The target is a response regulator transcription factor of the LytR/AlgR family, or possibly one domain of it, from an unclassified Ekhidna. The binding site lies mostly on its strands, where tyrosine and histidine rings sit among positively charged lysines.

Target sequence: MTTTMQVLKTETPNIKDRIDQFEGSIFLNVGKQIQRISLKSIEYIKGYGDYMKVKCKEKSHTVHITMKNLQKVLPSSDFYRVHKSYIIRLDKIDHLSSSHVQINDTHIPISRNNKQELLSLIPWVK

The starting design, a 76-residue minibinder: NSPEEEEVIDFEILLEILHQDEIDITEIIQITKDEGSKKRTAKNERMLADTLRNIEITKVQLVEAKKRFAAFRAAQ

Every structure and outcome described here was computed, and none came from a binding experiment.

The binder's first helix formed the starting interface. Its Ile13 and Glu16 met the target's His107, while its Asp21, Asp24 and Glu27 paired with the target's Lys46, Lys55 and Lys53, respectively. Binder residues Ile25, Ile28 and Ile31 together covered the target's Tyr48 and Tyr51. Each round mutated the running best, which at first was this design.

## Round 1: D24W/I28Y

D24W/I28Y, both in the first helix, was predicted to destabilize the complex severely. The binder's Asp24 had hydrogen-bonded to target Tyr48 and formed a salt bridge with target Lys55, while its Ile28 lay against both tyrosines. The variant could not be placed reliably on the target, perhaps because two large rings crowded a closely fitted surface.

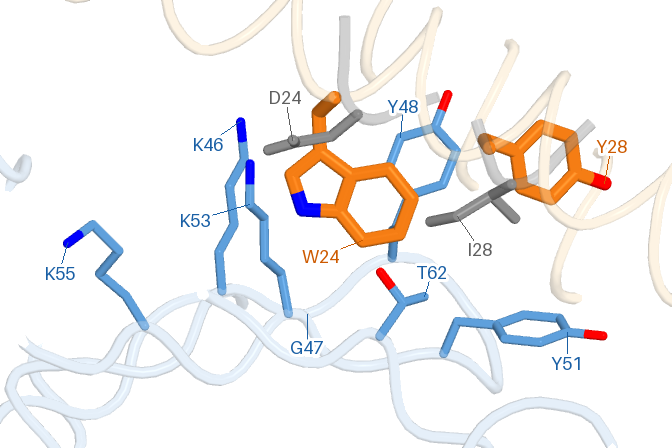
D24W/I28Y near target Tyr48, Tyr51 and Lys55, with old side chains in gray, new ones in orange and target residues in blue. In every panel, a dashed line is a polar contact in that particular model; the discussion ignores those that don't recur across predictions.

## Round 2: E16Q/D21N

With E16Q/D21N, the design was expected to be a far weaker binder. Its Glu16 had hydrogen-bonded to target His107, and its Asp21 had engaged target Lys46 and Tyr48. Amides keep roughly the shape of these acids but lack their charge, so losing the Lys46 salt bridge was a plausible cause, though no dependable structure emerged to show it.

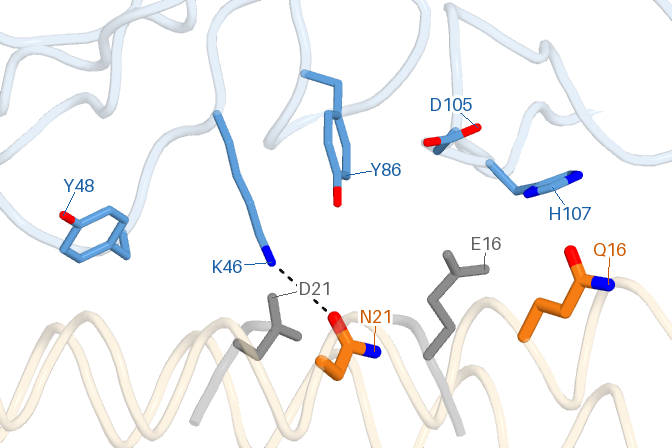
E16Q/D21N with the target's Lys46, Tyr48 and His107.

## Round 3: E27P/E35F

The prediction for E27P/E35F was a greatly destabilized complex. The mutations removed binder Glu27's bonds to target Lys53 and Thr62, along with binder Glu35's hydrogen bond to target Tyr51, and the new arrangement was uncertain. Proline lacks the backbone hydrogen that a helix relies on, so it may also have distorted the first helix.

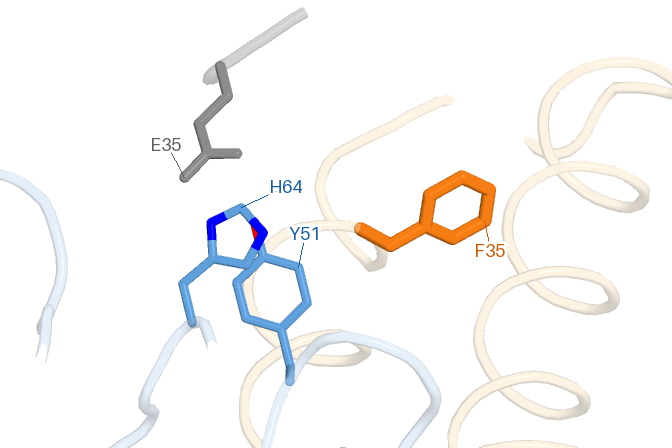
E35F overlaid on the earlier design's pose, near target Tyr51 and His64.

## Round 4: D24Y/E27H

D24Y/E27H was expected to make a far stronger binder, and it became the running best. The binder's Tyr24 gave up aspartate's bonds to target Tyr48 and Lys55, but rested against target Tyr48, Lys53 and Thr62 and hydrogen-bonded to the threonine. Its His27 kept a hydrogen bond to that threonine while losing the salt bridge to Lys53. Binder Asp21 also settled against target Tyr48. Better packing may have outweighed the lost charge pairs, but neither mutation was tested alone.

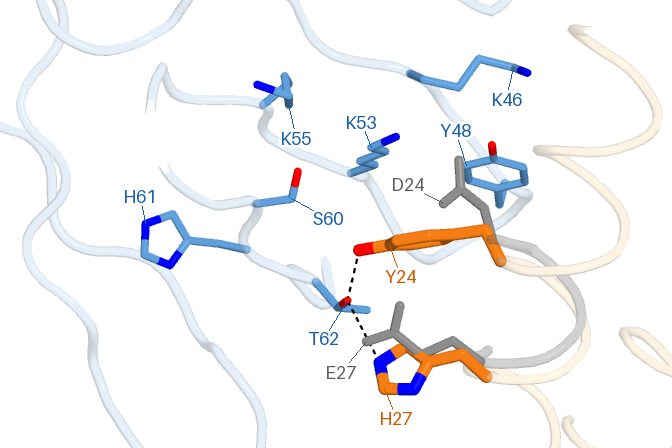
D24Y/E27H among target Tyr48, Lys53, Lys55 and Thr62.

## Round 5: D21Q/R40E

Added to the new running best, D21Q/R40E was predicted to destabilize the complex sharply. Glutamine removed the charge with which binder Asp21 had paired with target Lys46. In the binder's second helix, glutamate reversed the charge of Arg40, which had hydrogen-bonded to target His64. Either could have mattered, and the variant's own contacts were unresolved.

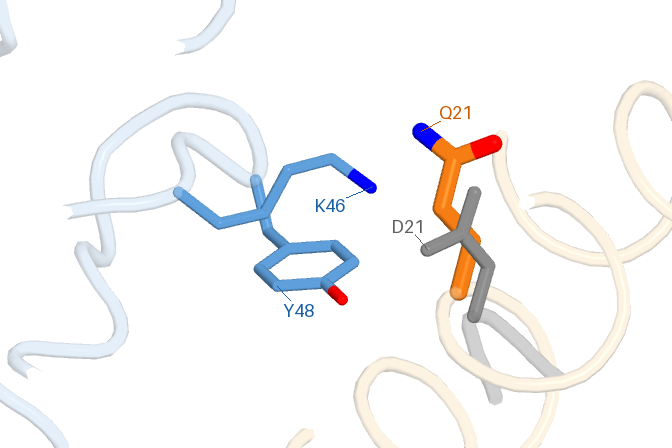
D21Q laid onto the earlier design's pose, beside target Lys46 and Tyr48.

## Round 6: E35F/R40Y

A much weaker binder was expected from E35F/R40Y. The binder's Glu35 and Arg40 had made hydrogen bonds to the target's Tyr51 and His64, respectively. Stiff aromatic rings may have fitted poorly where flexible, charged side chains had been, but there was no trustworthy model of the complex to check.

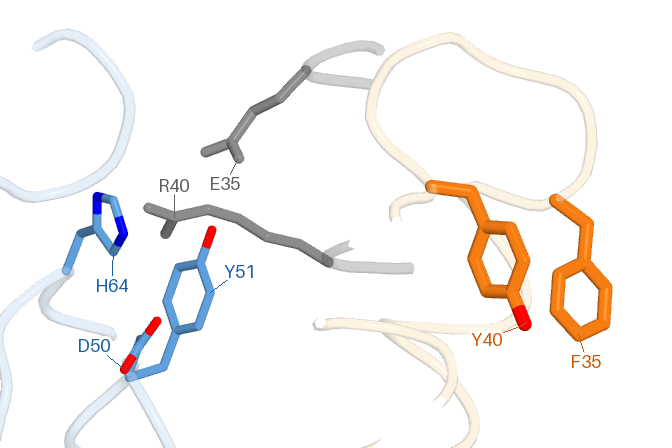
E35F/R40Y superimposed on the earlier design's pose, with target Asp50, Tyr51 and His64.

## Round 7: I31S/R40V

I31S/R40V was predicted to be strongly destabilizing to the complex. Binder Ile31 had leaned on target Thr62, and serine offers little nonpolar surface for that job. Valine, meanwhile, cannot reproduce the hydrogen bond from binder Arg40 to target His64. Shortening both side chains probably removed support, and the binder found no clear position.

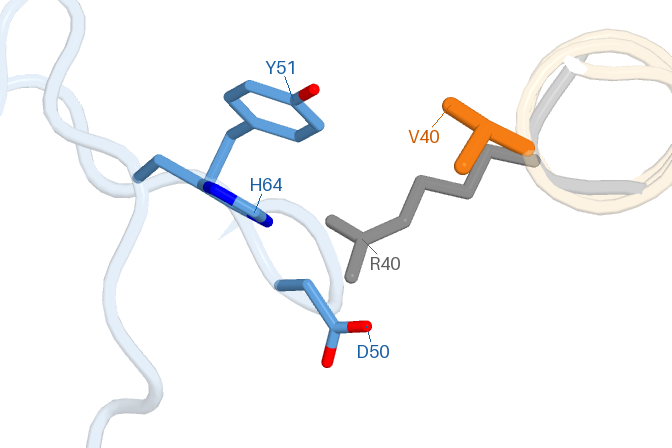
R40V placed on the earlier design's pose, near target Asp50, Tyr51 and His64.

## Round 8: H19Y/Y24D

H19Y/Y24D was predicted to stabilize the complex and was carried forward. Back as aspartate, binder residue 24 let go of target Thr62, regained its hydrogen bond to target Tyr48 and formed a salt bridge with target Lys53. That lysine had originally paired with binder Glu27, so having histidine there may have left it available. Binder position 19 made no lasting target contact as histidine or tyrosine, so the contacts could not explain any part it played. The running best now carried Tyr19, Asp24 and His27.

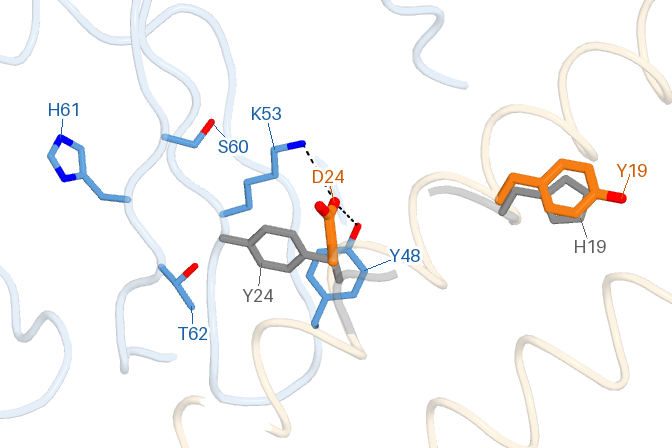
H19Y/Y24D with the target's Tyr48, Lys53 and Thr62.

## Round 9: D21W/D24E

The D21W/D24E variant was expected to be a far weaker binder. Both binder aspartates had hydrogen-bonded to target Tyr48 while pairing with a target lysine, Lys46 for the first and Lys53 for the second. Tryptophan replaces charge with bulk, and glutamate holds its charge farther out. Either might have upset this network, and no convincing bound arrangement remained.

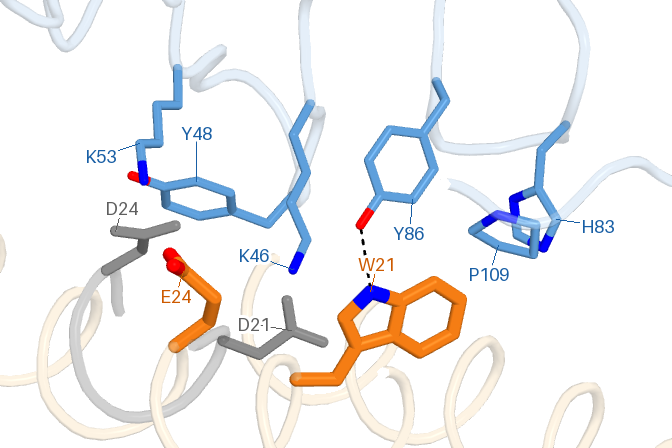
D21W/D24E around target Lys46, Tyr48 and Lys53.

## Round 10: I13N/D21W

Pairing the mutations I13N/D21W was predicted to destabilize the complex greatly. Binder Ile13 had nestled against target His100 and His107, a role that polar asparagine probably suited less well. Binder Asp21 also lost the charge it needed for target Lys46. The resulting contacts were uncertain, as with each earlier replacement of that aspartate.

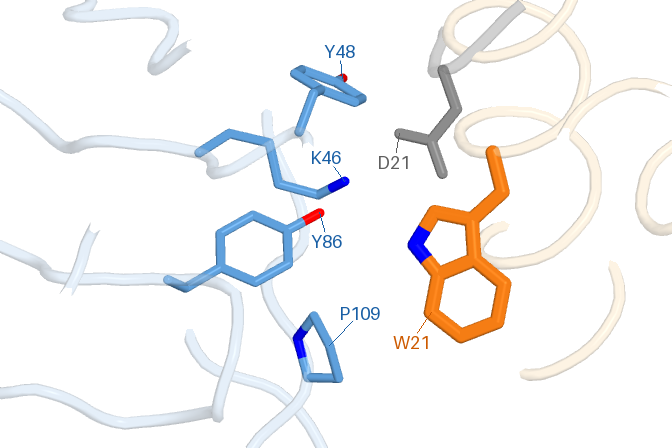
D21W overlaid on the earlier design's pose, with target Lys46, Tyr48, Tyr86 and Pro109.

## Round 11: I13Q/R40I

I13Q/R40I was expected to yield a weaker binder. Its Gln13 preserved isoleucine's packing against target His100 and His107 and added a hydrogen bond to His100. Its Ile40, however, only grazed target Tyr51, whereas Arg40 in the running best lay against both that ring and target His64. The shorter reach at position 40 seemed the likelier cost.

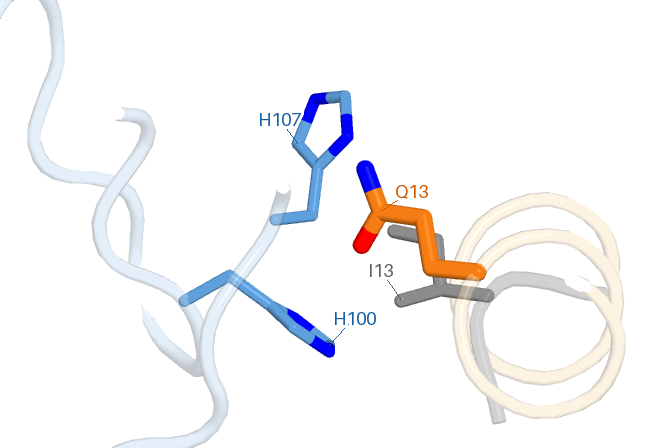
I13Q beside the target's His100 and His107.

## Round 12: D10N/A42I

D10N/A42I left the predicted stability of the complex about the same, and it was not kept. Binder residue 10 only brushed target Ser99 and His100, whether acid or amide. Residue 42, in the binder's second helix, had no persistent target contact in either form. Both positions appeared too peripheral for these changes to matter.

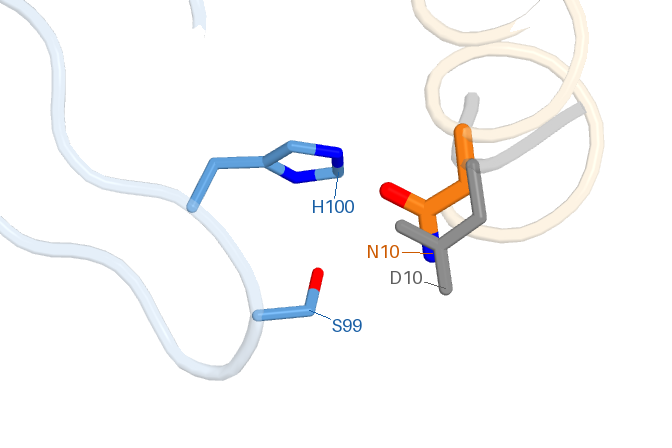
D10N near target Ser99 and His100.

## Round 13: I13D/D34L

With I13D/D34L, the complex was predicted to be heavily destabilized. Binder Asp34 had made no steady contact with the target, which pointed suspicion toward the loss of binder Ile13 from target His100 and His107. A short, charged aspartate is costly to shield from water against such rings. That remained an inference, since the variant could not be positioned with confidence.

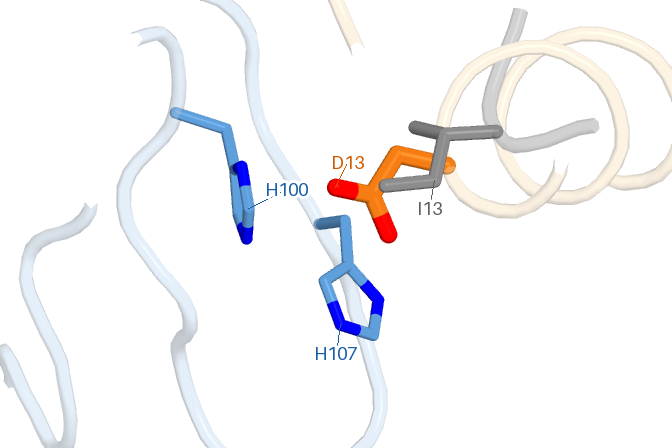
I13D with target His100 and His107.

## Round 14: D10S/E16N

D10S/E16N was expected to bind about as well as the running best, which stayed in place. Binder Asp10 had skimmed target Ser99 and His100, and binder Glu16 by now only skimmed target Asp105 and His107. The shorter replacements lost these faint contacts, while binder His27 gained packing against target Thr62. Neither acid seemed essential, making Asp21 the likelier source of the loss in round 2.

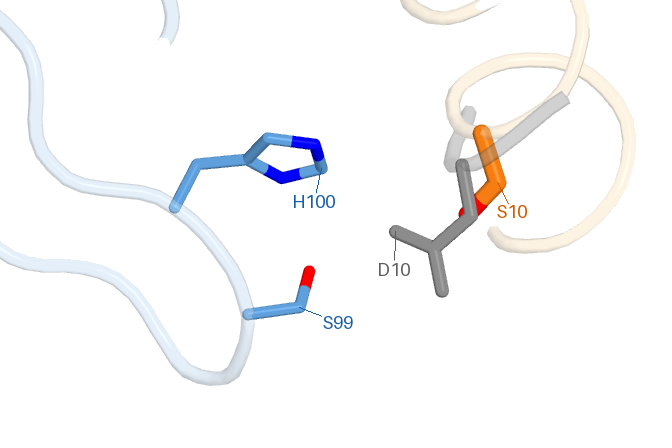
D10S alongside the target's Ser99 and His100.

## Round 15: Q20L/E35H

Q20L/E35H was expected to be a much weaker binder. Its Gln20 had made only glancing contact with target Tyr48 and Lys53, and its Glu35 had hydrogen-bonded to target Tyr51. A nonpolar leucine near the charged network or a ring at position 35 could have interfered, but without a reliable structure the cause stayed open.

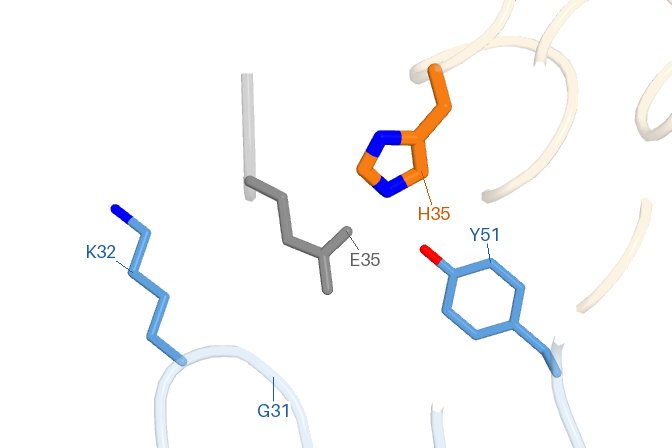
E35H laid onto the earlier design's pose, near target Gly31, Lys32 and Tyr51.

## Round 16: H27E/R40K

H27E/R40K was predicted neither to stabilize nor to destabilize the complex appreciably, and it was set aside. Binder His27 had been only lightly touching target Thr62. Glutamate hydrogen-bonded there and paired with target Lys53, but binder Asp24 lost its own bridge to that lysine, suggesting an even trade. Binder Lys40 replaced arginine's packing against target Tyr51 and His64 with a hydrogen bond to His64.

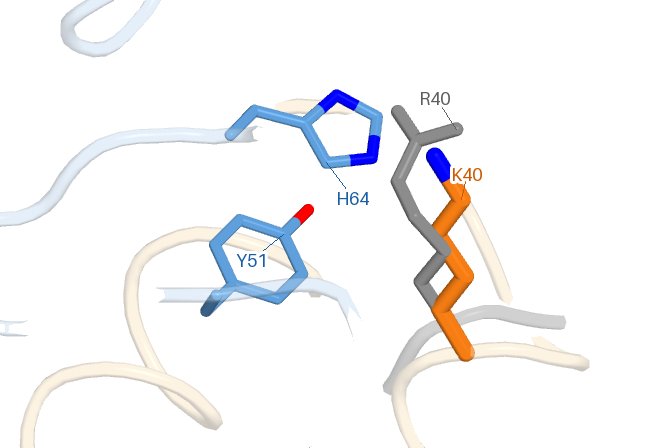
R40K next to target Tyr51 and His64.

## Round 17: E16Y/I31F

The E16Y/I31F pair was predicted to destabilize the complex. Binder residue 16 stayed marginal, just reaching target Asp105. Binder Phe31 spread beyond isoleucine's contact with target Thr62 to the target's Val30, Gly31 and Tyr51, and the binder's Ile28 and Glu35 gained packing too. Its Asp24 switched from target Lys53 to Lys55. The larger ring may have shifted the helix unfavorably, though the contacts alone did not explain the decline.

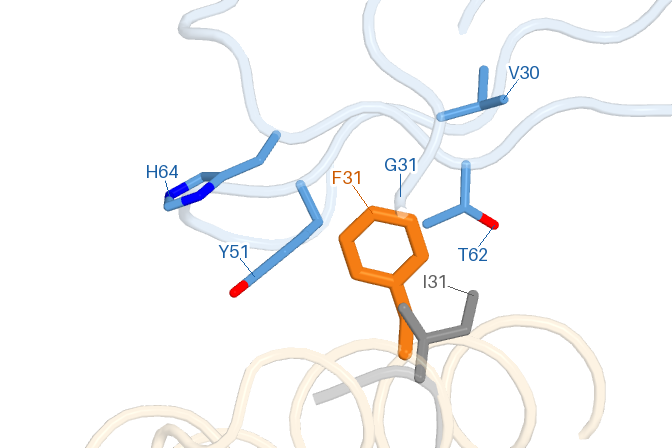
I31F among target Val30, Gly31, Tyr51 and Thr62.

## Round 18: H27E/E35A

H27E/E35A was expected to be a binder of similar strength, so the running best was retained. Binder Glu27 again replaced histidine's light touch with bonds to target Lys53 and Thr62, while binder Ala35 lost the hydrogen bond to target Tyr51. The binder's Ile31 picked up packing against that tyrosine, and its Arg40 paired with target Asp50. The lost hydrogen bond was apparently either dispensable or offset by these gains.

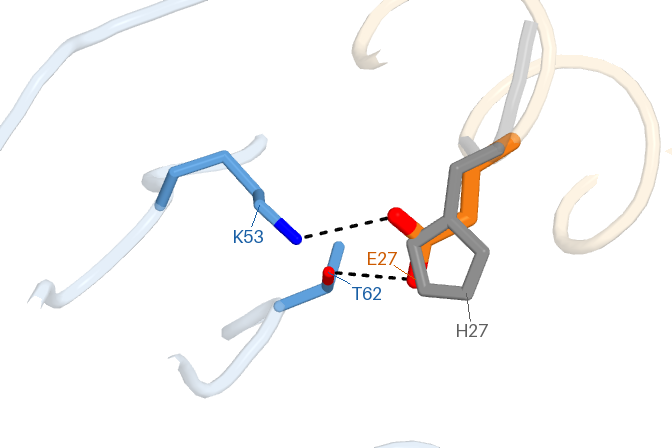
H27E with the target's Lys53 and Thr62.

## Round 19: D24W/M47I

D24W/M47I was predicted to destabilize the complex by a wide margin. Both binder residues had touched target Tyr48, with Asp24 also bridging to target Lys53 and Met47 reaching over from the second helix. Bulky tryptophan and branched isoleucine may have spoiled the fit around that tyrosine, although the variant's placement was too uncertain to tell.

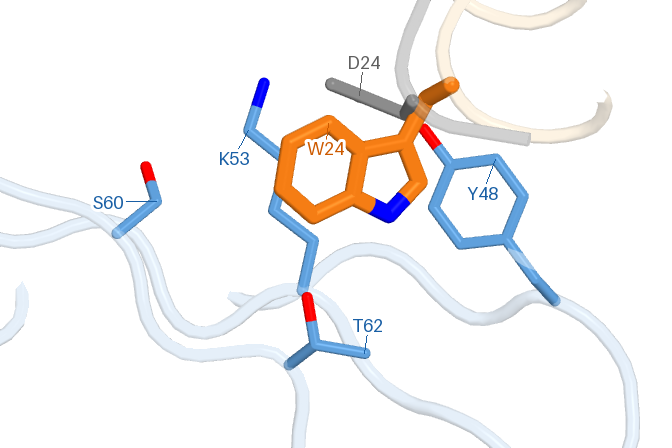
D24W near target Tyr48, Lys53 and Thr62.

## What this target wants from a binder

The best design overall came from round 8 and differed from the start by H19Y/E27H. It was expected to be a far stronger binder than the starting design, and its interface was predicted with confidence. The contacts did not fully account for that gain, since its Tyr19 had no steady target partner and two variants that restored Glu27 fared about equally well.

Final sequence: NSPEEEEVIDFEILLEILYQDEIDITHIIQITKDEGSKKRTAKNERMLADTLRNIEITKVQLVEAKKRFAAFRAAQ

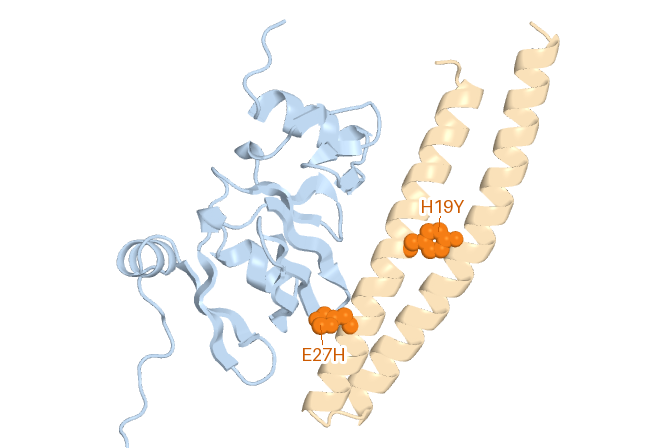
The whole final complex, with the target in pale blue, the binder in pale orange and the H19Y/E27H side chains as orange spheres.

The predictions favored a binder that surrounds the target's Tyr48 and pairs short acids with the nearby Lys46 and Lys53. Aspartate at binder positions 21 and 24 did both jobs. Every variant lacking Asp21 fared far worse. Position 24 also accommodated tyrosine, but variants with tryptophan or glutamate there did poorly.

Around that center, the favored binder offered mostly nonpolar packing: Ile25 and Met47 on target Tyr48, Ile28 on both target tyrosines, Thr32 on target Tyr51, Ile31 on target Thr62, and Ile13 on target His100 and His107. Binder position 40 did best with a long, positive side chain, arginine or lysine, able to reach target His64. Position 27 accepted histidine or glutamate, and position 35 accepted alanine as well as the glutamate that bonded to target Tyr51.

The predictions argued against short polar residues at binder position 13, rings at 35, proline within the first helix, and serine or phenylalanine at 31. Because mutations always came in pairs, each of these preferences is an inference from patterns across the variants.